Side-chain swaps in a minibinder against a MarR family regulator

How does a small helical protein cover a surface that is oily in some places and positively charged in others? That was the problem posed by a MarR family transcriptional regulator from Bacteroidota. Its site placed a tryptophan and several methionines among arginines and lysines, so a binder had to bury nonpolar surface while leaving the charges either paired or in water.

The target sequence was: MFVETDKDSFDFNQYRTFRERSIGRILWRLKRYTSNFIEPRLHALGYTDFKMSYLMFLANIEESGITNNELAKRACVTKQMMSKIVGLLETAGYIYTEKNPNDSRSSIIFLNERGKELFVSLKACMQEAREKFDLVVGHERMEQVIDTMVELVNKLESEEQ

The starting minibinder, 75 residues long, was: SMTDEEAKEYLEGFSPETRNIILGWLGFFNTDDPEDLDDFVEMVADFTGSDDKEKVRKFLLALGKHFEDFFAIYM

The two are predicted to dock like this:
């Protein structure tokens, strides 16, 4: 959705109506709530150095690993910045790297054992957040929301291929 | 500190592609955490080529504080 499509003169009442139903604003507010719910719970489980920003990178790491170049592309960061981030995540103890056997100028990034345990704990915290949402609007309504959003994402991503 | 209007003007000084990237990054960083904000400032300054990290910091704090309104307008 692009803001430039709103070409008319500013009207506070129309803006309030648009604002409350903006998909971008709704998604941000729910993401912010979820992050604020999860982060302190992960800290209480012993991941005291964890920041939600780490997921921007960690969530892209597959079982076979990911090259530093591919991760930089997915996260939209420069190669120089990616190198700094890899060092930070290695120091935080969530990843390790190996030299790429097919390209000695690149590295492959892997989750280590603590990184894998982080994702198991994250899944449990996400389930707890989901239970909270179910209490607010009902399990059946939440299932309908999730089903709709999954269908939307899958169809939109198929169109891009 | 930077006002909402000043932050909007700063953001609009970037290309649409750059704006979308910065707004996407904002969803992953907690600007209330000083270390996370420091990292975010470094990423934005590096990506945009800015030499004025203090101005970048003021901008990101303003965005973080009022992100919902920026997302309603720009997303």

Every structure and every effect on binding described here was computed, and none was measured.

In the starting model, the binder's second helix laid Ile21, Trp25 and Phe28 across a target patch that included Met56, Cys76 and Val77. Its third helix reached the target's Lys51, Ser53 and Met81, and its fourth lay against the target's Trp28 and the nearby arginines. Each variant was built on the best design so far, the working design, and compared with it.

The variant Glu68→Asp/Tyr74→His was about as good a predicted binder as the start. On the fourth helix, Glu68 had formed salt bridges with the target's Arg25 and Arg29. Aspartate, shorter by one methylene, still lay against both but kept the bridge only to Arg25, which suggested that the Arg29 pairing was dispensable here. Position 74 made no lasting contact with either ring. Neither swap was kept.

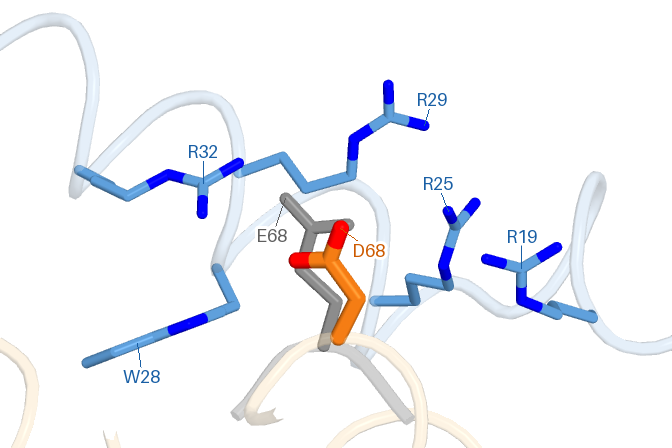
Glu68→Asp is shown near the target's Arg25 and Arg29, with the old side chain in gray, the new one in orange and target residues in blue. Here and below, any dashes link polar atoms that lie close in one sampled model; a bond that most other predictions lack is treated as absent in the text.

Asp69→Gly/Ile73→Asn gave a poorer predicted binder and was dropped. On the same helix, Asp69 had paired with the target's Arg19, and Ile73 had rested on its Tyr15. The variant could not be placed reliably on the target, so its new contacts were unknown. Losing the charge, losing the nonpolar contact or loosening the helix with glycine could each have contributed.

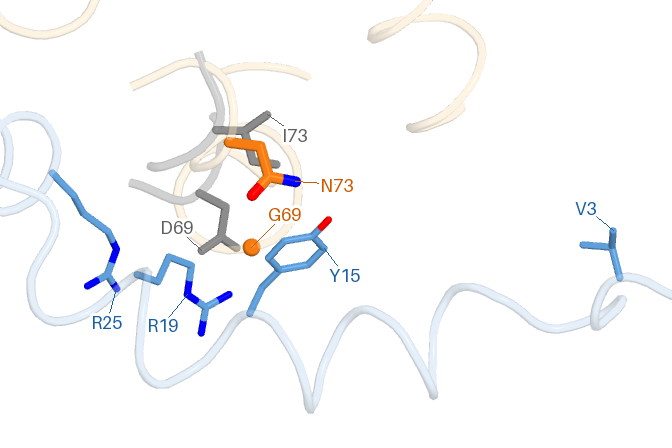
Asp69→Gly/Ile73→Asn is shown with the target's Val3, Tyr15, Arg19 and Arg25.

With Glu35→Asp, predicted binding stayed level, and the start remained the working design. Glu35, on the third helix, had formed a salt bridge with the target's Lys51, which the shorter aspartate only grazed. Exposed ion pairs compete with water, and this one apparently added little.

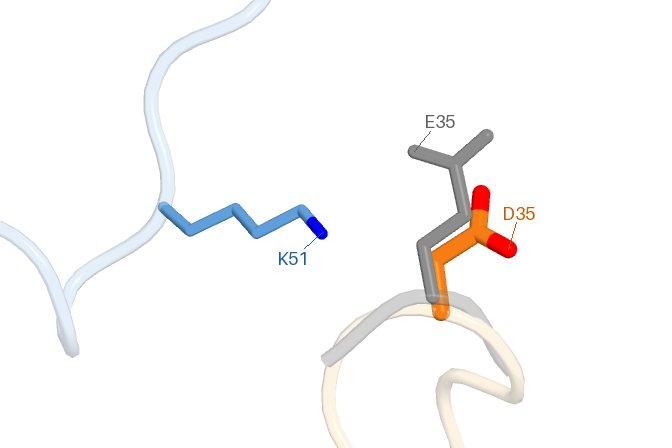
Glu35→Asp is shown beside the target's Lys51.

Ile73→Leu/Tyr74→Phe made neither a better nor a poorer predicted binder and was set aside. Near the end of the fourth helix, leucine lay on the target's Tyr15 as its isomer had, while position 74 still had no stable partner on the target.

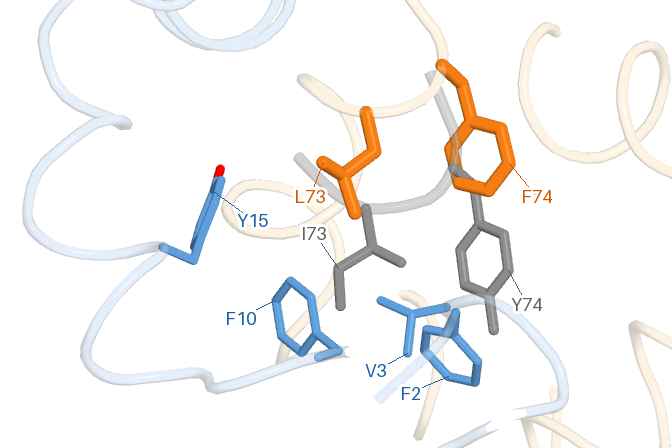
Ile73→Leu/Tyr74→Phe is shown with the target's Phe2, Val3, Phe10 and Tyr15.

Met75→Phe yielded a comparable predicted binder and was not kept. The binder's terminal methionine had just brushed the target's Gly24, and phenylalanine did no more than brush Ile23 and Gly24. A ring at the chain's end probably buried too little surface to matter.

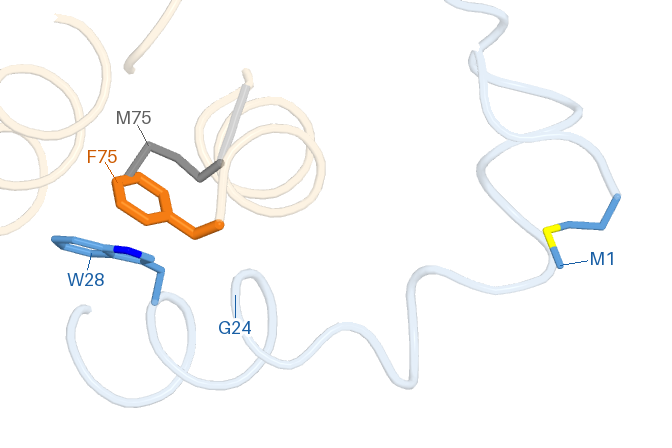
Met75→Phe is shown near the target's Met1, Gly24 and Trp28.

Phe67→Ala produced a far better predicted binder, which became the working design. This fourth-helix position lay against the target's Trp28 both before and after the swap, and the neighbouring binder residue Glu68 gained a salt bridge to the target's Arg19. A plausible reading was that the phenyl ring had crowded the bulky indole, whereas a methyl group let the helix settle against it. A contact between two aromatic rings was evidently no guarantee of a good fit.

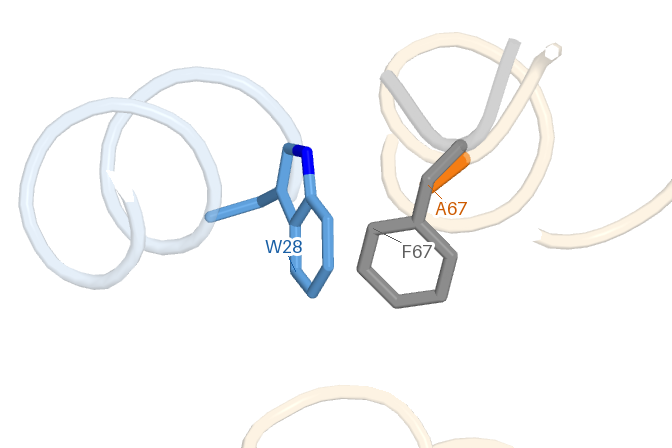
Phe67→Ala is shown against the target's Trp28.

Phe28→Asn/Glu42→Met was an equivalent predicted binder to this new working design and was not adopted. At binder position 28, asparagine preserved the backbone-to-backbone hydrogen bond with the target's Ser53 and the contact with Met56, and traded packing against Ser53 for a hydrogen bond to Lys31. On the third helix, Met42 settled on the target's Met81, which glutamate had only skimmed. Elsewhere, the binder's Asp33 came near the like-charged target Glu39, and its Asp46 stopped packing against the target's Thr78. Gains and losses may have cancelled.

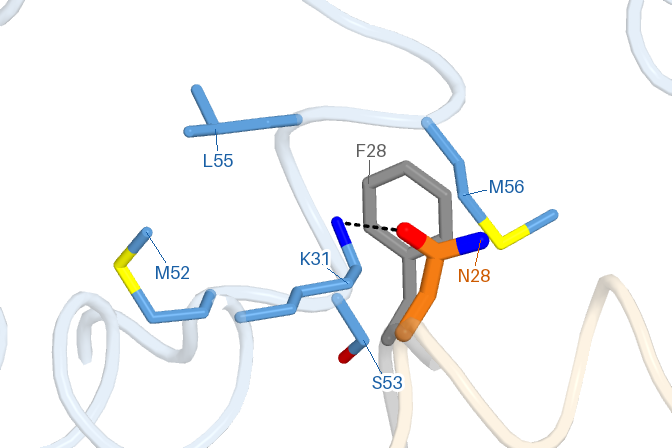
Phe28→Asn is shown with the target's Lys31, Ser53 and Met56.

Phe29→Thr/Asp36→Trp was a far poorer predicted binder and was discarded. From the loop after the second helix, Phe29 had covered the target's Ser53 and Met56, but threonine hardly reached Ser53. Tryptophan at binder position 36 lay against both, at the expense of the hydrogen bond from Asp36 to Ser53. The binder's Met43 also lost the target's Phe57, and a new hydrogen bond from its Asp69 to the target's Tyr15 did not compensate. Either swap, or both, could have caused the drop.

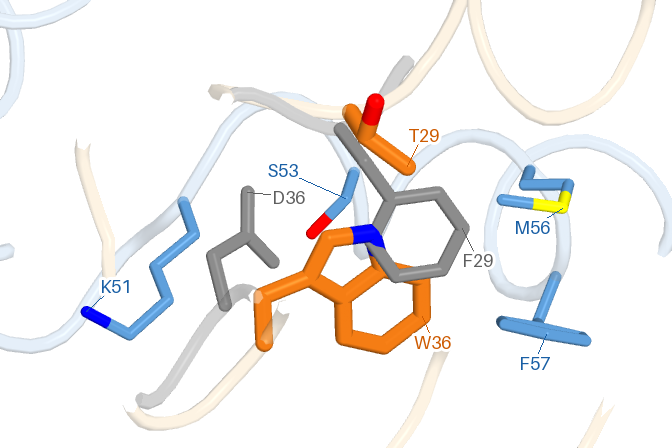
Phe29→Thr/Asp36→Trp is shown with the target's Lys51, Ser53, Met56 and Phe57.

Ile21→Met/Phe29→Ser also gave a far poorer predicted binder, leaving the working design in place. Methionine maintained the contact that Ile21 had made with the target's Cys76, while serine lost hold of Ser53 and Met56 altogether. Position 29 was not changed alone in either variant, but both had replaced its ring with a small polar group. The likeliest inference was that the ring mattered, perhaps by shielding the target's Met56 from water.

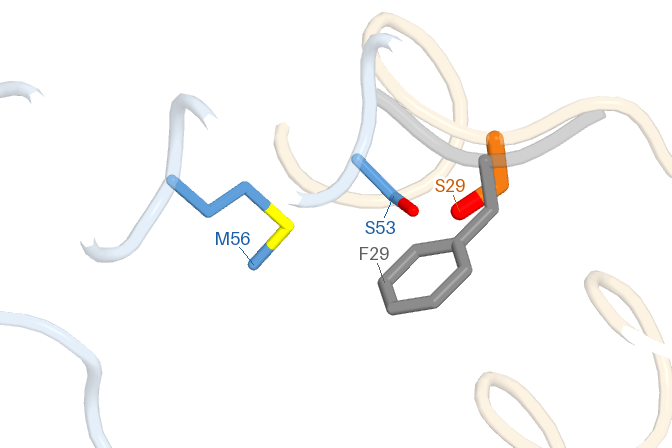
Phe29→Ser is shown beside the target's Ser53 and Met56.

Gly27→Met made a better predicted binder and was carried forward. On the second helix, glycine had offered only a backbone hydrogen bond to the target's Lys31. Methionine retained that bond and laid its side chain against the target's Trp28 and Lys31. Its flexible, nonpolar chain suited both an indole ring and the hydrocarbon stem of a lysine, and probably filled space that glycine had left empty. It may also have steadied the helix.

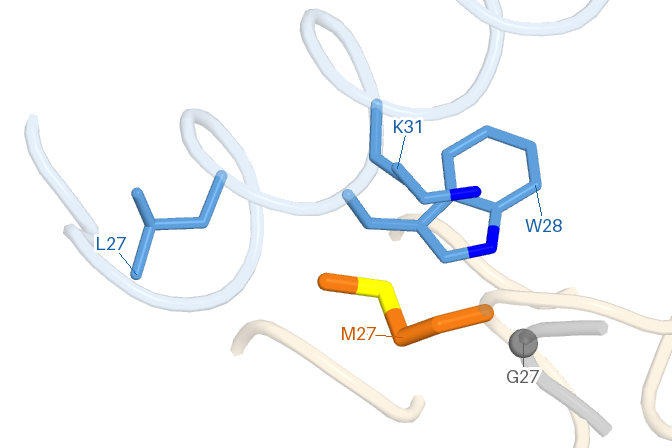
Gly27→Met is shown with the target's Leu27, Trp28 and Lys31.

With Asp39→Leu/Phe47→Lys came a better predicted binder again, and both third-helix swaps entered the working design. Aspartate had grazed the target's Leu88, and leucine lightly touched both Ile85 and Leu88. Lys47 exchanged the old ring's packing against the target's Cys76 for a hydrogen bond to that residue's backbone. Between them, the binder's Glu42 and Met43 gained contacts with the target's Met81 and Ile85, respectively. Removing a charge from nonpolar surroundings may have helped the helix seat, although the swaps were not tested separately.

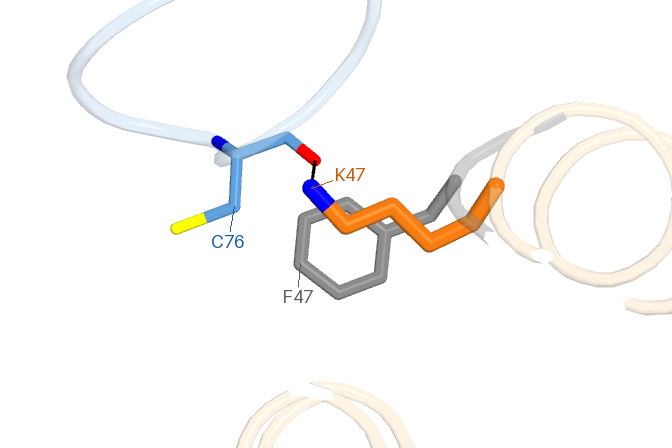
Phe47→Lys is shown beside the target's Cys76.

Phe28→Gln left predicted binding essentially unchanged and was not retained. Like asparagine before it, glutamine kept the backbone hydrogen bond with the target's Ser53 and the contact with Met56, though the binder's Met27 lost its backbone bond to the target's Lys31. Binder position 28 thus seemed not to need a ring, perhaps because its main chain did part of the work.

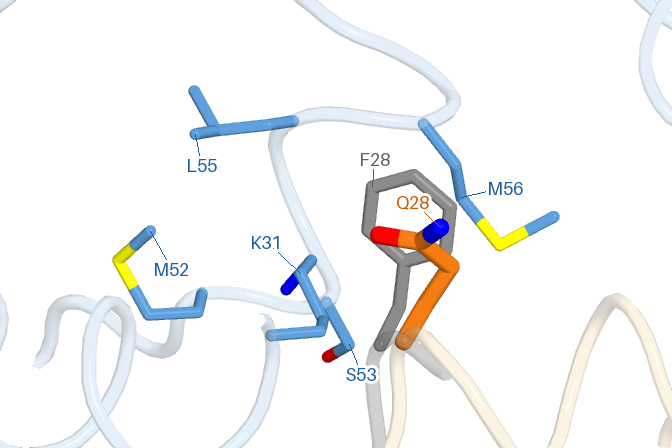
Phe28→Gln is shown with the target's Lys31, Ser53 and Met56.

As a predicted binder, Lys47→Ala was on a par with the working design, which kept its lysine. Alanine gave up the hydrogen bond to the backbone of the target's Cys76 and put nothing in its place. That bond was therefore unlikely to explain the earlier gain, which more probably came from Leu39, from removing Phe47, or from both.

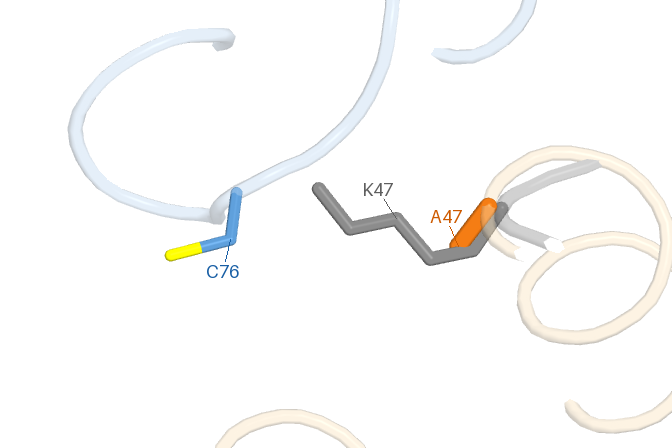
Lys47→Ala is shown near the target's Cys76.

Leu26→Gln/Ala67→Trp resulted in a poorer predicted binder and was dropped. On the second helix, Leu26 had scarcely reached the target's Arg32, whereas glutamine lay against the target's Trp28 and hydrogen bonded to it. Trp67 contacted the target's Trp28 and Arg29, and the binder's Met75 settled on Gly24. However, the binder's Glu68 lost its contact with Trp28, and its Phe29 lost a backbone hydrogen bond to Arg32. Renewed crowding at position 67 fitted the earlier result with alanine, though the glutamine may have shared the blame.

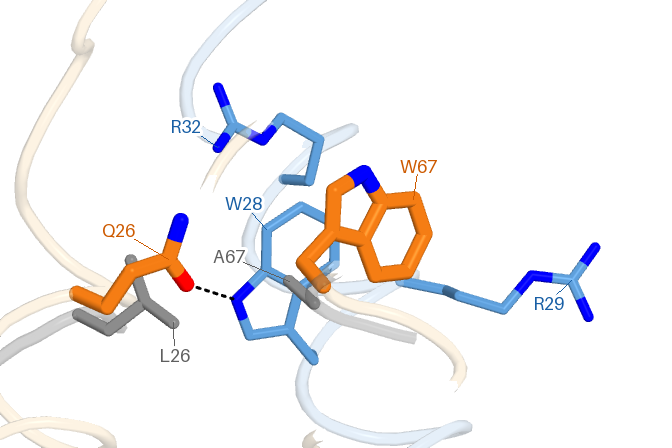
Leu26→Gln/Ala67→Trp is shown with the target's Trp28, Arg29 and Arg32.

Lys47→Leu/Ala72→Glu was much the same predicted binder as the working design and was set aside. Leucine only skimmed the target's Cys76, giving up the lysine's hydrogen bond, while the binder's Met43 gained contact with the target's Val77 and its Asp46 bonded to the backbone of Thr78. On the fourth helix, Glu72 kept alanine's contact with the target's Arg25 and formed a salt bridge to Arg19, as the binder's Glu68 switched from Arg19 to Arg29. The added acid appeared to redistribute the ion pairs with little net benefit.

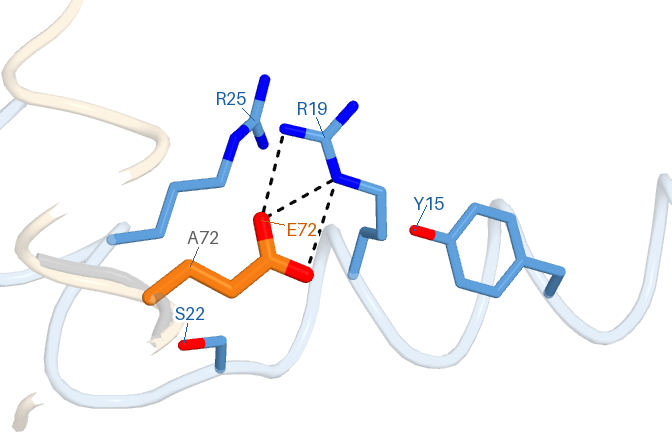
Ala72→Glu is shown with the target's Tyr15, Arg19, Ser22 and Arg25.

Asp4→Val/Met75→Tyr made no appreciable difference to predicted binding, and neither swap was kept. On the first helix, valine lost the contact that Asp4 had made with the target's Phe2. At the binder's other end, tyrosine touched the target's Gly24 as faintly as methionine had.

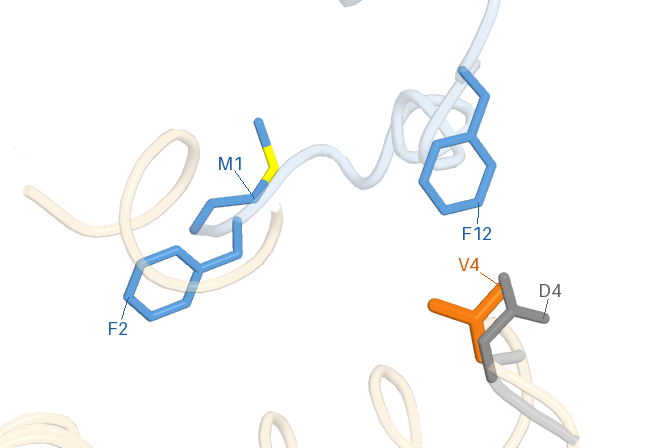
Asp4→Val is shown near the target's Met1, Phe2 and Phe12.

Asp4→Lys was likewise no better or poorer as a predicted binder, so aspartate stayed. Contact with the target's Phe2 was again lost, while the binder's Met75 came to rest on the target's Gly24. Tolerance of a reversed charge suggested that position 4 contributed little.

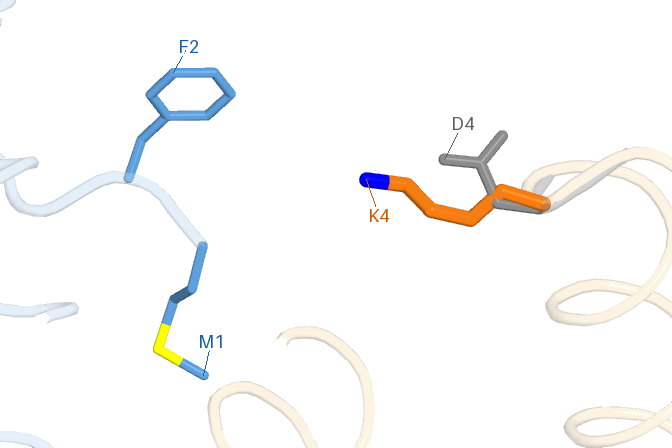
Asp4→Lys is shown near the target's Met1 and Phe2.

The best design overall carried Gly27→Met/Asp39→Leu/Phe47→Lys/Phe67→Ala. It was a far better predicted binder than the start, and its interface was modelled with confidence.

Its sequence was: SMTDEEAKEYLEGFSPETRNIILGWLMFFNTDDPEDLDLFVEMVADKTGSDDKEKVRKFLLALGKHAEDFFAIYM

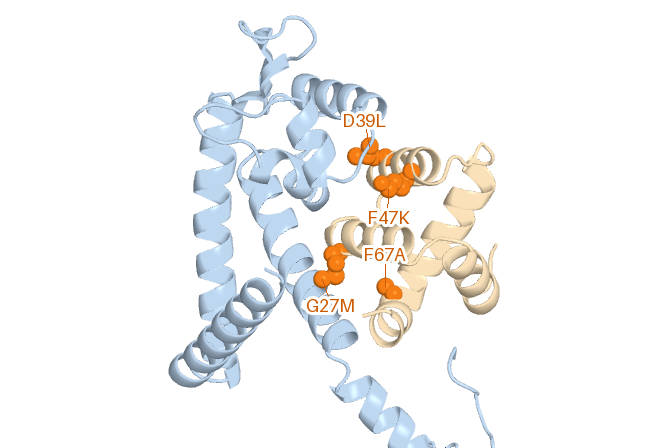
The whole final complex is shown with the target in pale blue, the binder in pale orange and the side chains that differ from the start as orange spheres.

What, then, did this target want? Around its Trp28, the predictions favored a small side chain at binder position 67 and a flexible nonpolar one at 27, namely alanine and methionine. Over the target's Ser53 and Met56, they favored keeping the binder's aromatic Phe29, along with Asp36 as a hydrogen-bond partner, although neither was isolated. On the third helix they favored leucine at 39 combined with replacement of the ring at 47, where lysine, alanine and leucine served about equally.

The rest of the modelled interface included the binder's nonpolar Ile21, Trp25, Met43 and Phe71, the last three never varied, and acids at 68 and 69 facing the target's arginines. Binder positions 4, 28, 35, 74 and 75 tolerated the swaps tried. The predictions argued against a bulky ring at 67, a small polar residue at 29, and removing the acid at 69 together with the nonpolar side chain at 73.